Biochemist: The target is bacterial maltose O-acetyltransferase: MALGGITIEDNVQIGPNVTLLTANHDIKQMNILNTKPIHIKQGAWIGARAIILPGITIGEHAIVGAGSVVTKSVANFDVVAGNPAKVIKRNGESHG

The starting antibody Fv, with each chain numbered sequentially, is: VH: QVQLQQWGAGLLKPSETLSLTCGVYGESLSDDGWSWVRQPPGKRLEWIGEILPDGRTFYHPSLKSRVTISLDMSKNQFSLNLTSVTAADTAVYFCARFPLAEQTGLDPWGQGTLVTVSS VL: DIQMTQSPSFVSASVGDRVTITCRASQGIDDNLAWYQQKPGKAPKLVIYAASNLHSGVPSRFSGSGSGTEFTLTISSLQPEDFATYYCQHGYEDGSFGQGTKLEIK

Computed backbone of the complex, before any changes:
Amino acid sequence: MALGGITIEDNVQIGPNVTLLTANHDIKQMNILNTKPIHIKQGAWIGARAIILPGITIGEHAIVGAGSVVTKSVANFDVVAGNPAKVIKRNGESHG
Amino acid sequence: QVQLQQWGAGLLKPSETLSLTCGVYGESLSDDGWSWVRQPPGKRLEWIGEILPDGRTFYHPSLKSRVTISLDMSKNQFSLNLTSVTAADTAVYFCARFPLAEQTGLDPWGQGTLVTVSS
Amino acid sequence: DIQMTQSPSFVSASVGDRVTITCRASQGIDDNLAWYQQKPGKAPKLVIYAASNLHSGVPSRFSGSGSGTEFTLTISSLQPEDFATYYCQHGYEDGSFGQGTKLEIK
Repeated sequence: MALGGITIEDNVQIGPNVTLLTANHDIKQMNILNTKPIHIKQGAWIGARAIILPGITIGEHAIVGAGSVVTKSVANFDVVAGNPAKVIKRNGESHG
Repeated sequence: QVQLQQWGAGLLKPSETLSLTCGVYGESLSDDGWSWVRQPPGKRLEWIGEILPDGRTFYHPSLKSRVTISLDMSKNQFSLNLTSVTAADTAVYFCARFPLAEQTGLDPWGQGTLVTVSS
Repeated sequence: DIQMTQSPSFVSASVGDRVTITCRASQGIDDNLAWYQQKPGKAPKLVIYAASNLHSGVPSRFSGSGSGTEFTLTISSLQPEDFATYYCQHGYEDGSFGQGTKLEIK
């Protein structure tokens, strides 16, 4: 959900039970003065149950594998997976 | 439990196009990546390429000009086309799942299809 | 592209032996490496992923280690069902396999 400075651009696909964290410990107080915004750029694909930490940008057409914990921003077109998420594929040929 | 079943013509003449299909059961194509691997008789496994849910493909450089991997979301199938075949393309062809998750190894695999290119 | 080189090409061993197979990458691949077991006429089966993680259902006598450019697969006490050909594979853009190591009964 888009709380505390979450920006989601067009054509983003987000799987079920994805967690977007915009601030440590202060989210419970609904005080967002210390938020670190999340930006999910156009065409990104976020797999089920992924966790995105505060301040992370998910690049255009990036893929975050299911169950991943994203601790660093993801470059455009990168595919990341794991906990902590690591790049598993870079750039590829698109058919669509 | 995910299962892969593959089919397609097993005997080709030189210059024809190899066309194989892999059906995916127990999972949607949109959940993972999908790969093709081949093995010439008595030789090593050779990775051909794979396709991700967003349609991006990764191909082995030696095959890049001749290979196309495609998804058919409506049938939950993915396919391999390899053009301009020669005897060197004779191999058992396998489809496999490339999980988009912490596990990055191919699992499961299809049963394999022997494709023979006649002389 | 990234070249994968296995050694040895074949191993002759007895049941109960400890066997180690090496895989070397031509450039760094972090831990993005898998090991597969293949028996004649069958599709490969995943044994190890991410260099050291045992795949579900694989016996604990199998272990993997390494990172960067050098990796090993070890079978601590060989069983009759372990005689097969073993392949390593990196998971980056080329997805290339090693040439294989055939493990035969002595």

Structural biologist: Every structure and outcome here comes from prediction, with nothing measured in a lab.

Biochemist: What happens with VH Tyr59Glu and VL Asn32Asp?

Structural biologist: Predicted affinity is lower. VH Tyr59, in CDR-H2, has no lasting target contact, and VL Asn32, in CDR-L1, only grazes target Ile88. Both edits add negative charge, but the candidate cannot be placed reliably, so the cause is unclear.

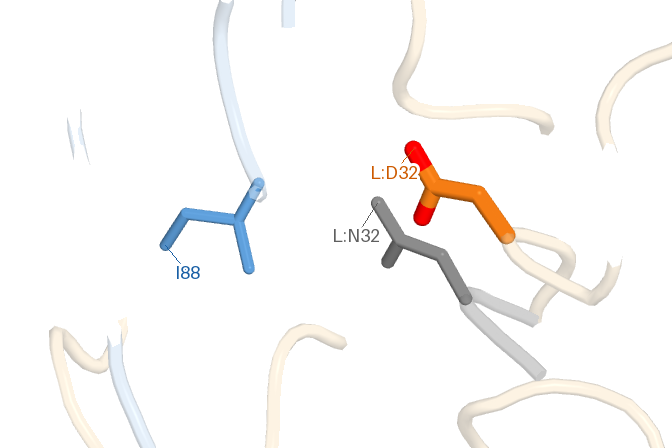
VL Asn32Asp beside target Ile88, with the old side chain gray, the new one orange and the target blue. Dashes in these pictures mark polar contacts in a single prediction; the text counts only contacts that most of the models share.

Biochemist: And VL Gly91Ile with Tyr92Arg, in CDR-L3?

Structural biologist: The calculation strongly disfavors them. Both original residues hydrogen-bond through their backbones to target Lys89, and no dependable pose remains afterward. Bulk replacing glycine, or positive charge near that lysine, could be responsible.

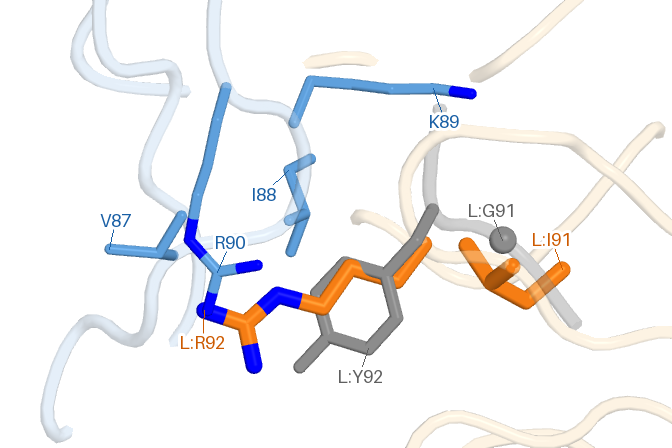
VL Gly91Ile and Tyr92Arg overlaid on the earlier pose, near target Ile88 and Lys89.

Biochemist: What about VH Asp54Gln with VL Tyr92Trp?

Structural biologist: They are predicted to strengthen binding, and this candidate becomes the template for further edits. In CDR-H2, the longer VH Gln54 keeps the contact with target Ile63, reaches Trp45 and hydrogen-bonds to the His61 backbone. VL Trp92 trades a backbone hydrogen bond to target Lys89 for packing against Ile88. Either edit could explain the gain.

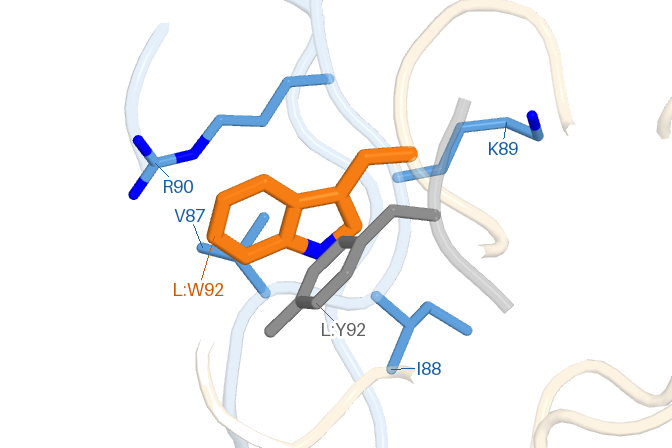
VL Tyr92Trp beside target Val87 through Arg90.

Biochemist: And VH Arg56Leu, also in CDR-H2?

Structural biologist: Predicted affinity is higher, making this the template. Arginine hydrogen-bonds to the backbone of target His61 and Phe77. Leucine gives up those bonds and nestles against target Ile63, Phe77, Gly92 and Glu93, suggesting that this patch prefers nonpolar packing. VH Gln54 also gains hydrogen bonds to target Gln13 and the Asn11 backbone.

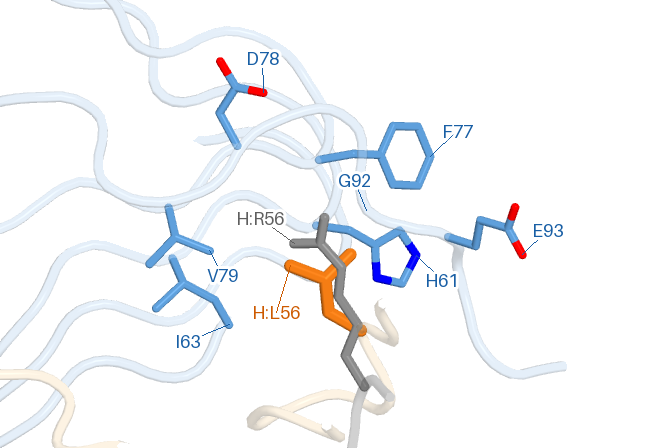
VH Arg56Leu among target Ile63, Phe77, Gly92 and Glu93.

Biochemist: How do VH Leu52Gly and Leu100Arg fare?

Structural biologist: They are predicted to weaken binding greatly, leaving no trustworthy pose. VH Leu52 rests on target Ile63 and Val79. VH Leu100, in CDR-H3, covers target Trp45 and Ile63 and shares a backbone hydrogen bond with Ala66. Removing one side chain and charging the other probably spoils this hydrophobic fit.

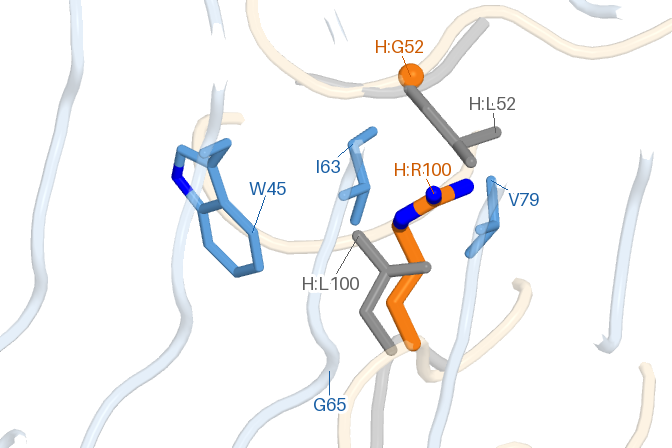
VH Leu52Gly and Leu100Arg overlaid on the earlier pose, near target Trp45, Ile63 and Val79.

Biochemist: What about VH Leu52Ile with Phe58Tyr, both in CDR-H2?

Structural biologist: The calculation disfavors the pair. Both positions lose target Val79, although VH Ile52 gains a backbone hydrogen bond to target His95. VH Pro53 leaves target Trp45, and VH Gln54 loses its bonds to target Asn11 and Gln13. Isoleucine branches closer to the backbone and may disturb the loop, but its effect is not isolated.

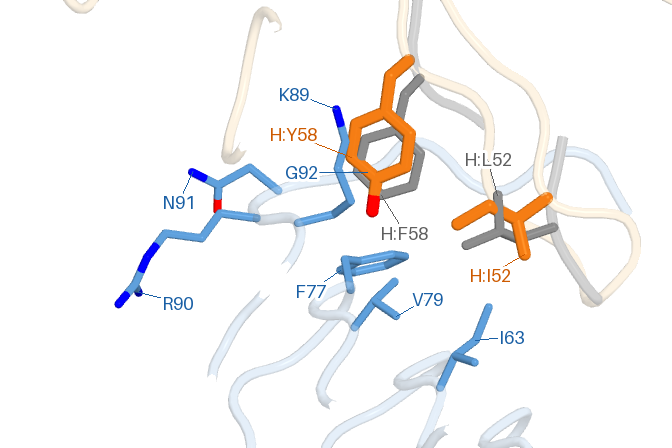
VH Leu52Ile and Phe58Tyr near target Ile63, Val79 and Lys89.

Biochemist: And VH Ile51Val with Leu100Phe?

Structural biologist: Predicted affinity is much lower, and the placement is uncertain. VH Ile51 has no persistent target contact, so suspicion falls on the rigid phenylalanine ring, which may not fit leucine's place against target Trp45 and Ile63. The valine could also alter support for CDR-H2.

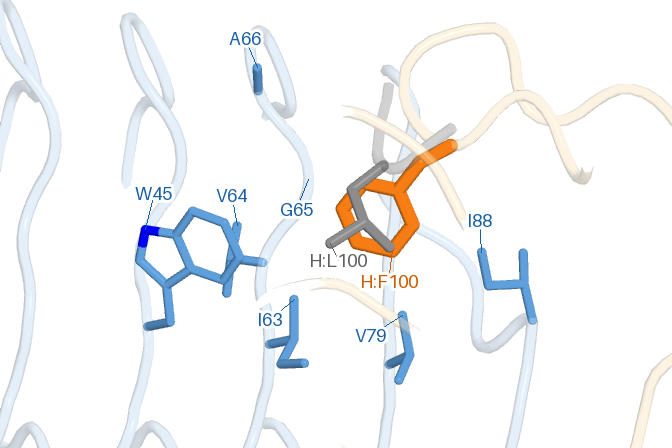
VH Leu100Phe near target Trp45, Ile63 and Ala66.

Biochemist: What does VH Pro53Trp do?

Structural biologist: It is strongly disfavored by the calculation. Proline sits against target Trp45 and Ile63, while tryptophan yields no convincing pose. The large ring probably crowds that surface, or CDR-H2 misses proline's backbone restraint.

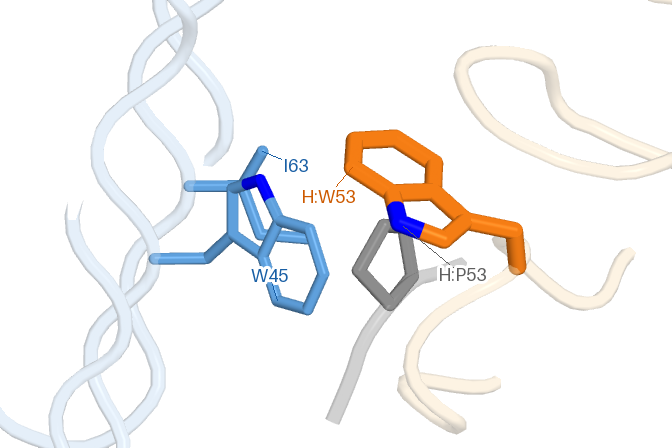
VH Pro53Trp beside target Trp45 and Ile63.

Biochemist: And VH Asp31Trp with Leu100Asn?

Structural biologist: They are predicted to weaken binding sharply, with no reliable complex. VH Asp31, in CDR-H1, merely brushes target Trp45. Polar asparagine seems a poor substitute for leucine against target Trp45 and Ile63, though the added tryptophan could also interfere.

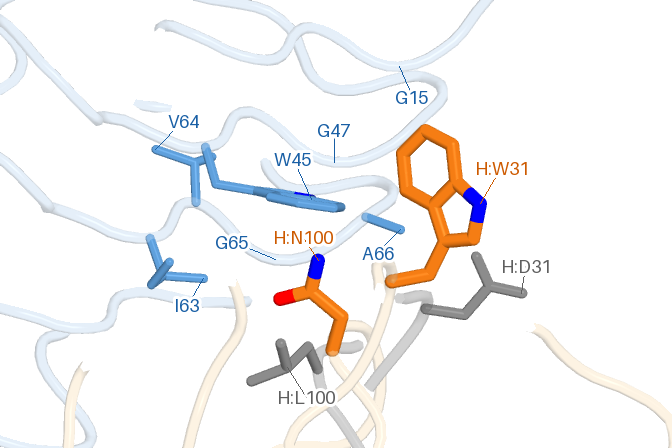
VH Asp31Trp and Leu100Asn near target Trp45, Ile63 and Ala66.

Biochemist: How about VH Gln54Leu with Phe98Trp?

Structural biologist: Predicted affinity is far lower. Leucine still touches target Gln13 and Trp45 but cannot reproduce glutamine's hydrogen bonds to Gln13 and the backbones of Asn11, Gly43 and Ala44. In CDR-H3, VH Trp98 keeps target Ile88 and Lys89 and adds Val79, while VH Leu56 and Thr57 lose their hold on target Glu93. The missing polar network is a plausible cause.

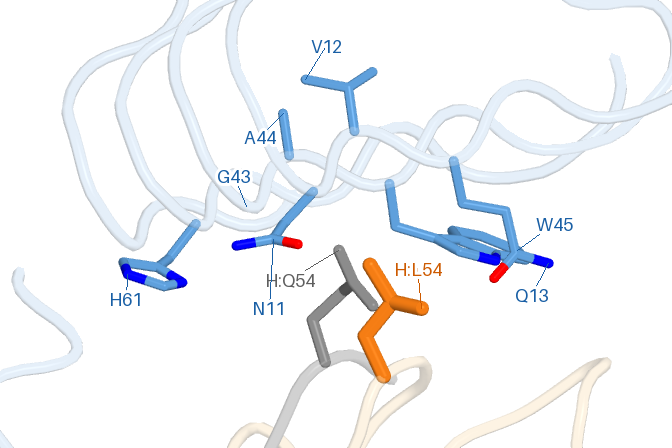
VH Gln54Leu among target Asn11, Gln13, Gly43 and Trp45.

Biochemist: What about VH Thr57Tyr with Phe58Tyr?

Structural biologist: This candidate is favored by the calculation and becomes the template. VH Tyr57 keeps the backbone pairing with target Glu93, loses threonine's additional hydrogen bond, and lies along target Glu93, Ser94 and His95. VH Tyr58 retains only target Lys89 and Gly92, while VL Trp92 swaps a hydrogen bond for packing against target Val87 and Lys89. The broad ring at VH 57 may supply the gain, but the edits come together.

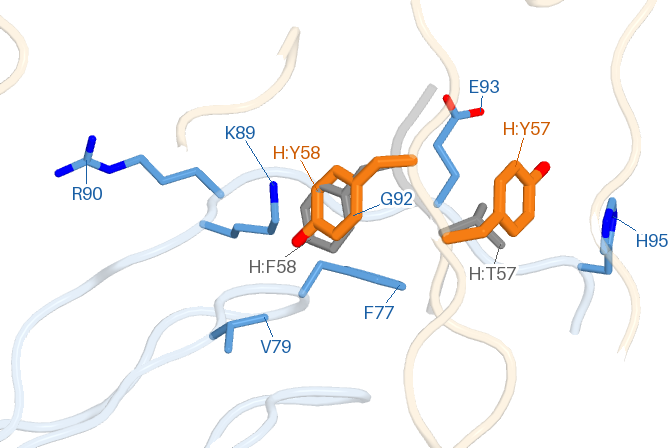
VH Thr57Tyr and Phe58Tyr near target Lys89, Gly92, Glu93 and His95.

Biochemist: And VH Leu56His with Gln103Met?

Structural biologist: The calculation heavily disfavors them. Histidine hydrogen-bonds to target His61 but abandons Phe77, Gly92 and Glu93, and VH Tyr57 slips from target Glu93 to Gly96. Neither residue at VH 103, in CDR-H3, makes stable contact, so histidine is the likelier cause.

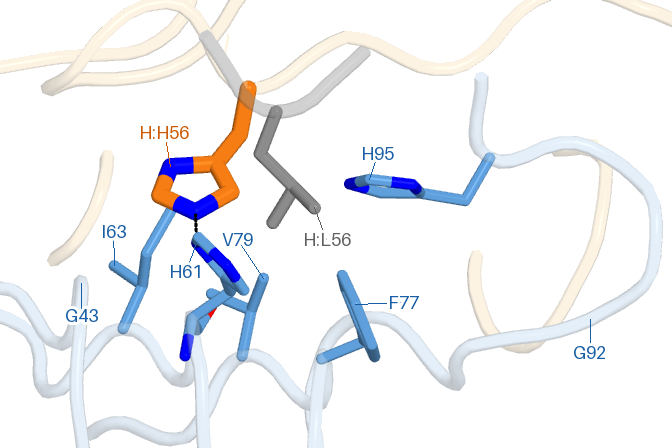
VH Leu56His near target His61, Ile63 and Phe77.

Biochemist: What does the reversal VL Trp92Tyr do?

Structural biologist: Predicted affinity is about the same, and the template keeps tryptophan. Tyrosine retains target Ile88 and Arg90, replacing the packing against Val87 and Lys89 with a backbone hydrogen bond to Lys89. Either ring seems adequate, hinting that VH Asp54Gln drives their earlier joint gain.

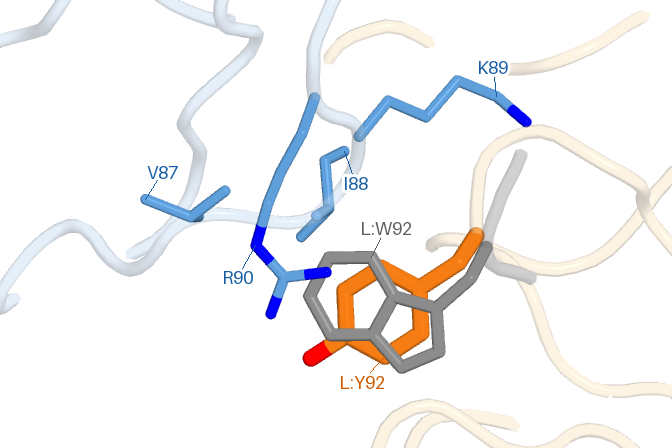
VL Trp92Tyr beside target Val87 through Arg90.

Biochemist: And VH Tyr58Phe with Gln103Arg?

Structural biologist: The calculation shows no clear preference, so the template stays. Phenylalanine regains target Val79 and Asn91. Arginine reaches target Ala81, Lys86 and Ile88, but repulsion from that lysine may offset the added packing.

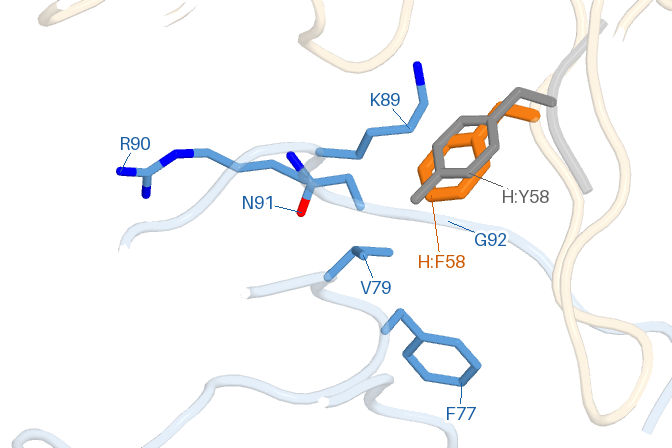
VH Tyr58Phe near target Val79, Lys89 and Asn91.

Biochemist: How do VH Leu56Arg and VL Gly91Tyr fare?

Structural biologist: They are predicted to weaken binding. Arginine recovers its bonds to the backbone of target His61 and Phe77 but loses Gly92 and Glu93, consistent with the earlier preference for leucine. VL Tyr91 keeps the backbone bond to target Lys89, yet VL Asn32 loses its bond to target Ile88, so both edits may contribute.

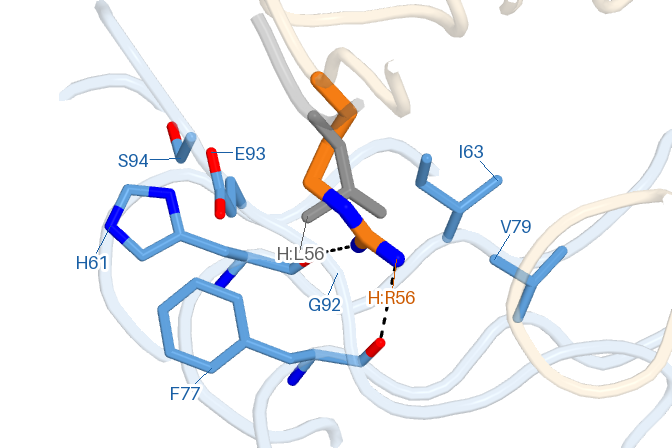
VH Leu56Arg among target His61, Phe77, Gly92 and Glu93.

Biochemist: What about VH Gln54Arg with Phe98Val?

Structural biologist: Predicted affinity is much lower. Of glutamine's hydrogen bonds, arginine keeps only the one to target Asn11. Valine appears too short to reach target Ile88 and Lys89 as phenylalanine does. Either loss could matter.

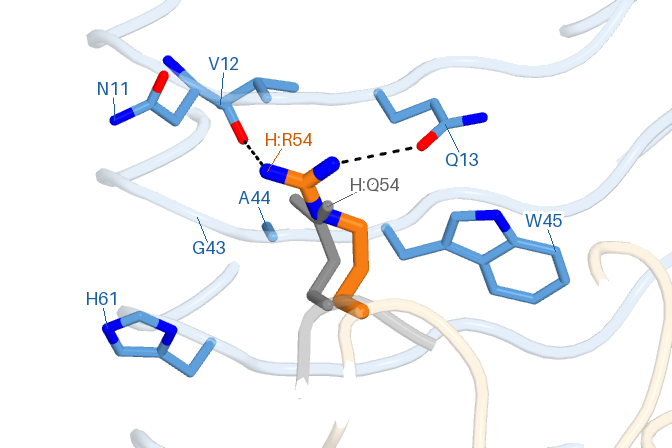
VH Gln54Arg near target Asn11, Gln13 and Trp45.

Biochemist: And VH Leu56His alone?

Structural biologist: It is predicted to weaken binding greatly. Histidine again engages target His61 and leaves Phe77, Gly92 and Glu93. The pose shifts, and VH Tyr57 loses target Glu93. This edit is therefore enough without VH Gln103Met, and its new hydrogen bonds apparently cannot replace leucine's packing.

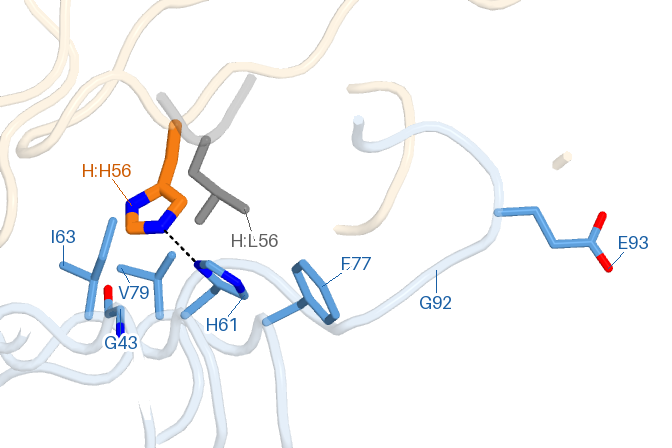
VH Leu56His among target Gly43, His61, Ile63 and Phe77.

Biochemist: Which design comes out best overall?

Structural biologist: The template carrying VH Asp54Gln, Arg56Leu, Thr57Tyr and Phe58Tyr with VL Tyr92Trp. Its modelled interface is confident, and its predicted affinity is far higher than the starting design's.

Its sequence is: VH: QVQLQQWGAGLLKPSETLSLTCGVYGESLSDDGWSWVRQPPGKRLEWIGEILPQGLYYYHPSLKSRVTISLDMSKNQFSLNLTSVTAADTAVYFCARFPLAEQTGLDPWGQGTLVTVSS VL: DIQMTQSPSFVSASVGDRVTITCRASQGIDDNLAWYQQKPGKAPKLVIYAASNLHSGVPSRFSGSGSGTEFTLTISSLQPEDFATYYCQHGWEDGSFGQGTKLEIK

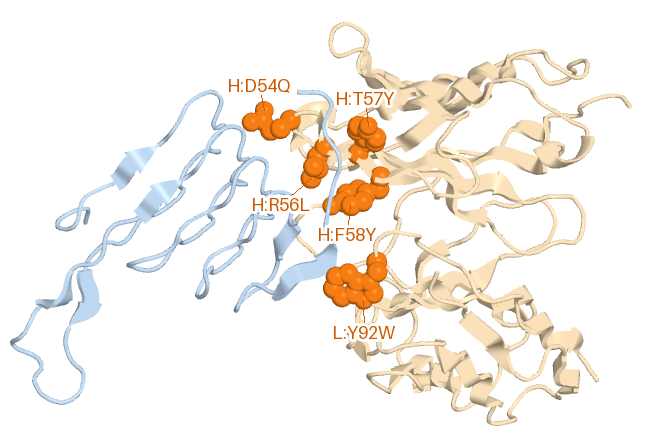
The final complex, with the target pale blue, the binder pale orange and the changed side chains as orange spheres.

Biochemist: So what does this target want from a binder?

Structural biologist: The predictions favor compact nonpolar side chains over target Trp45, Ile63, Phe77 and Val79, supplied by VH Leu52, Pro53, Leu56 and Leu100. Beside them, they favor a glutamine amide at VH 54, bonding to target Gln13 and nearby backbone, and probably an aromatic ring at VH 57 along target Glu93 to His95.

Target Ile88 and Lys89 take the rings of VH Phe98 and VL Trp92, with hydrogen bonds from VL Asn32 and Gly91. Modelled salt bridges join VH Glu50 to target Lys89, VL Asp31 to target Lys86, and VH Lys64 to target Glu93. VL 92 accepts tyrosine or tryptophan, and VH 58 appears to accept phenylalanine or tyrosine.

The predictions argue against histidine or arginine at VH 56 and tryptophan at VH 53. On the less certain evidence of paired edits, they also discourage replacing VH Leu52, Gln54, Phe98 or Leu100, or enlarging VL Gly91.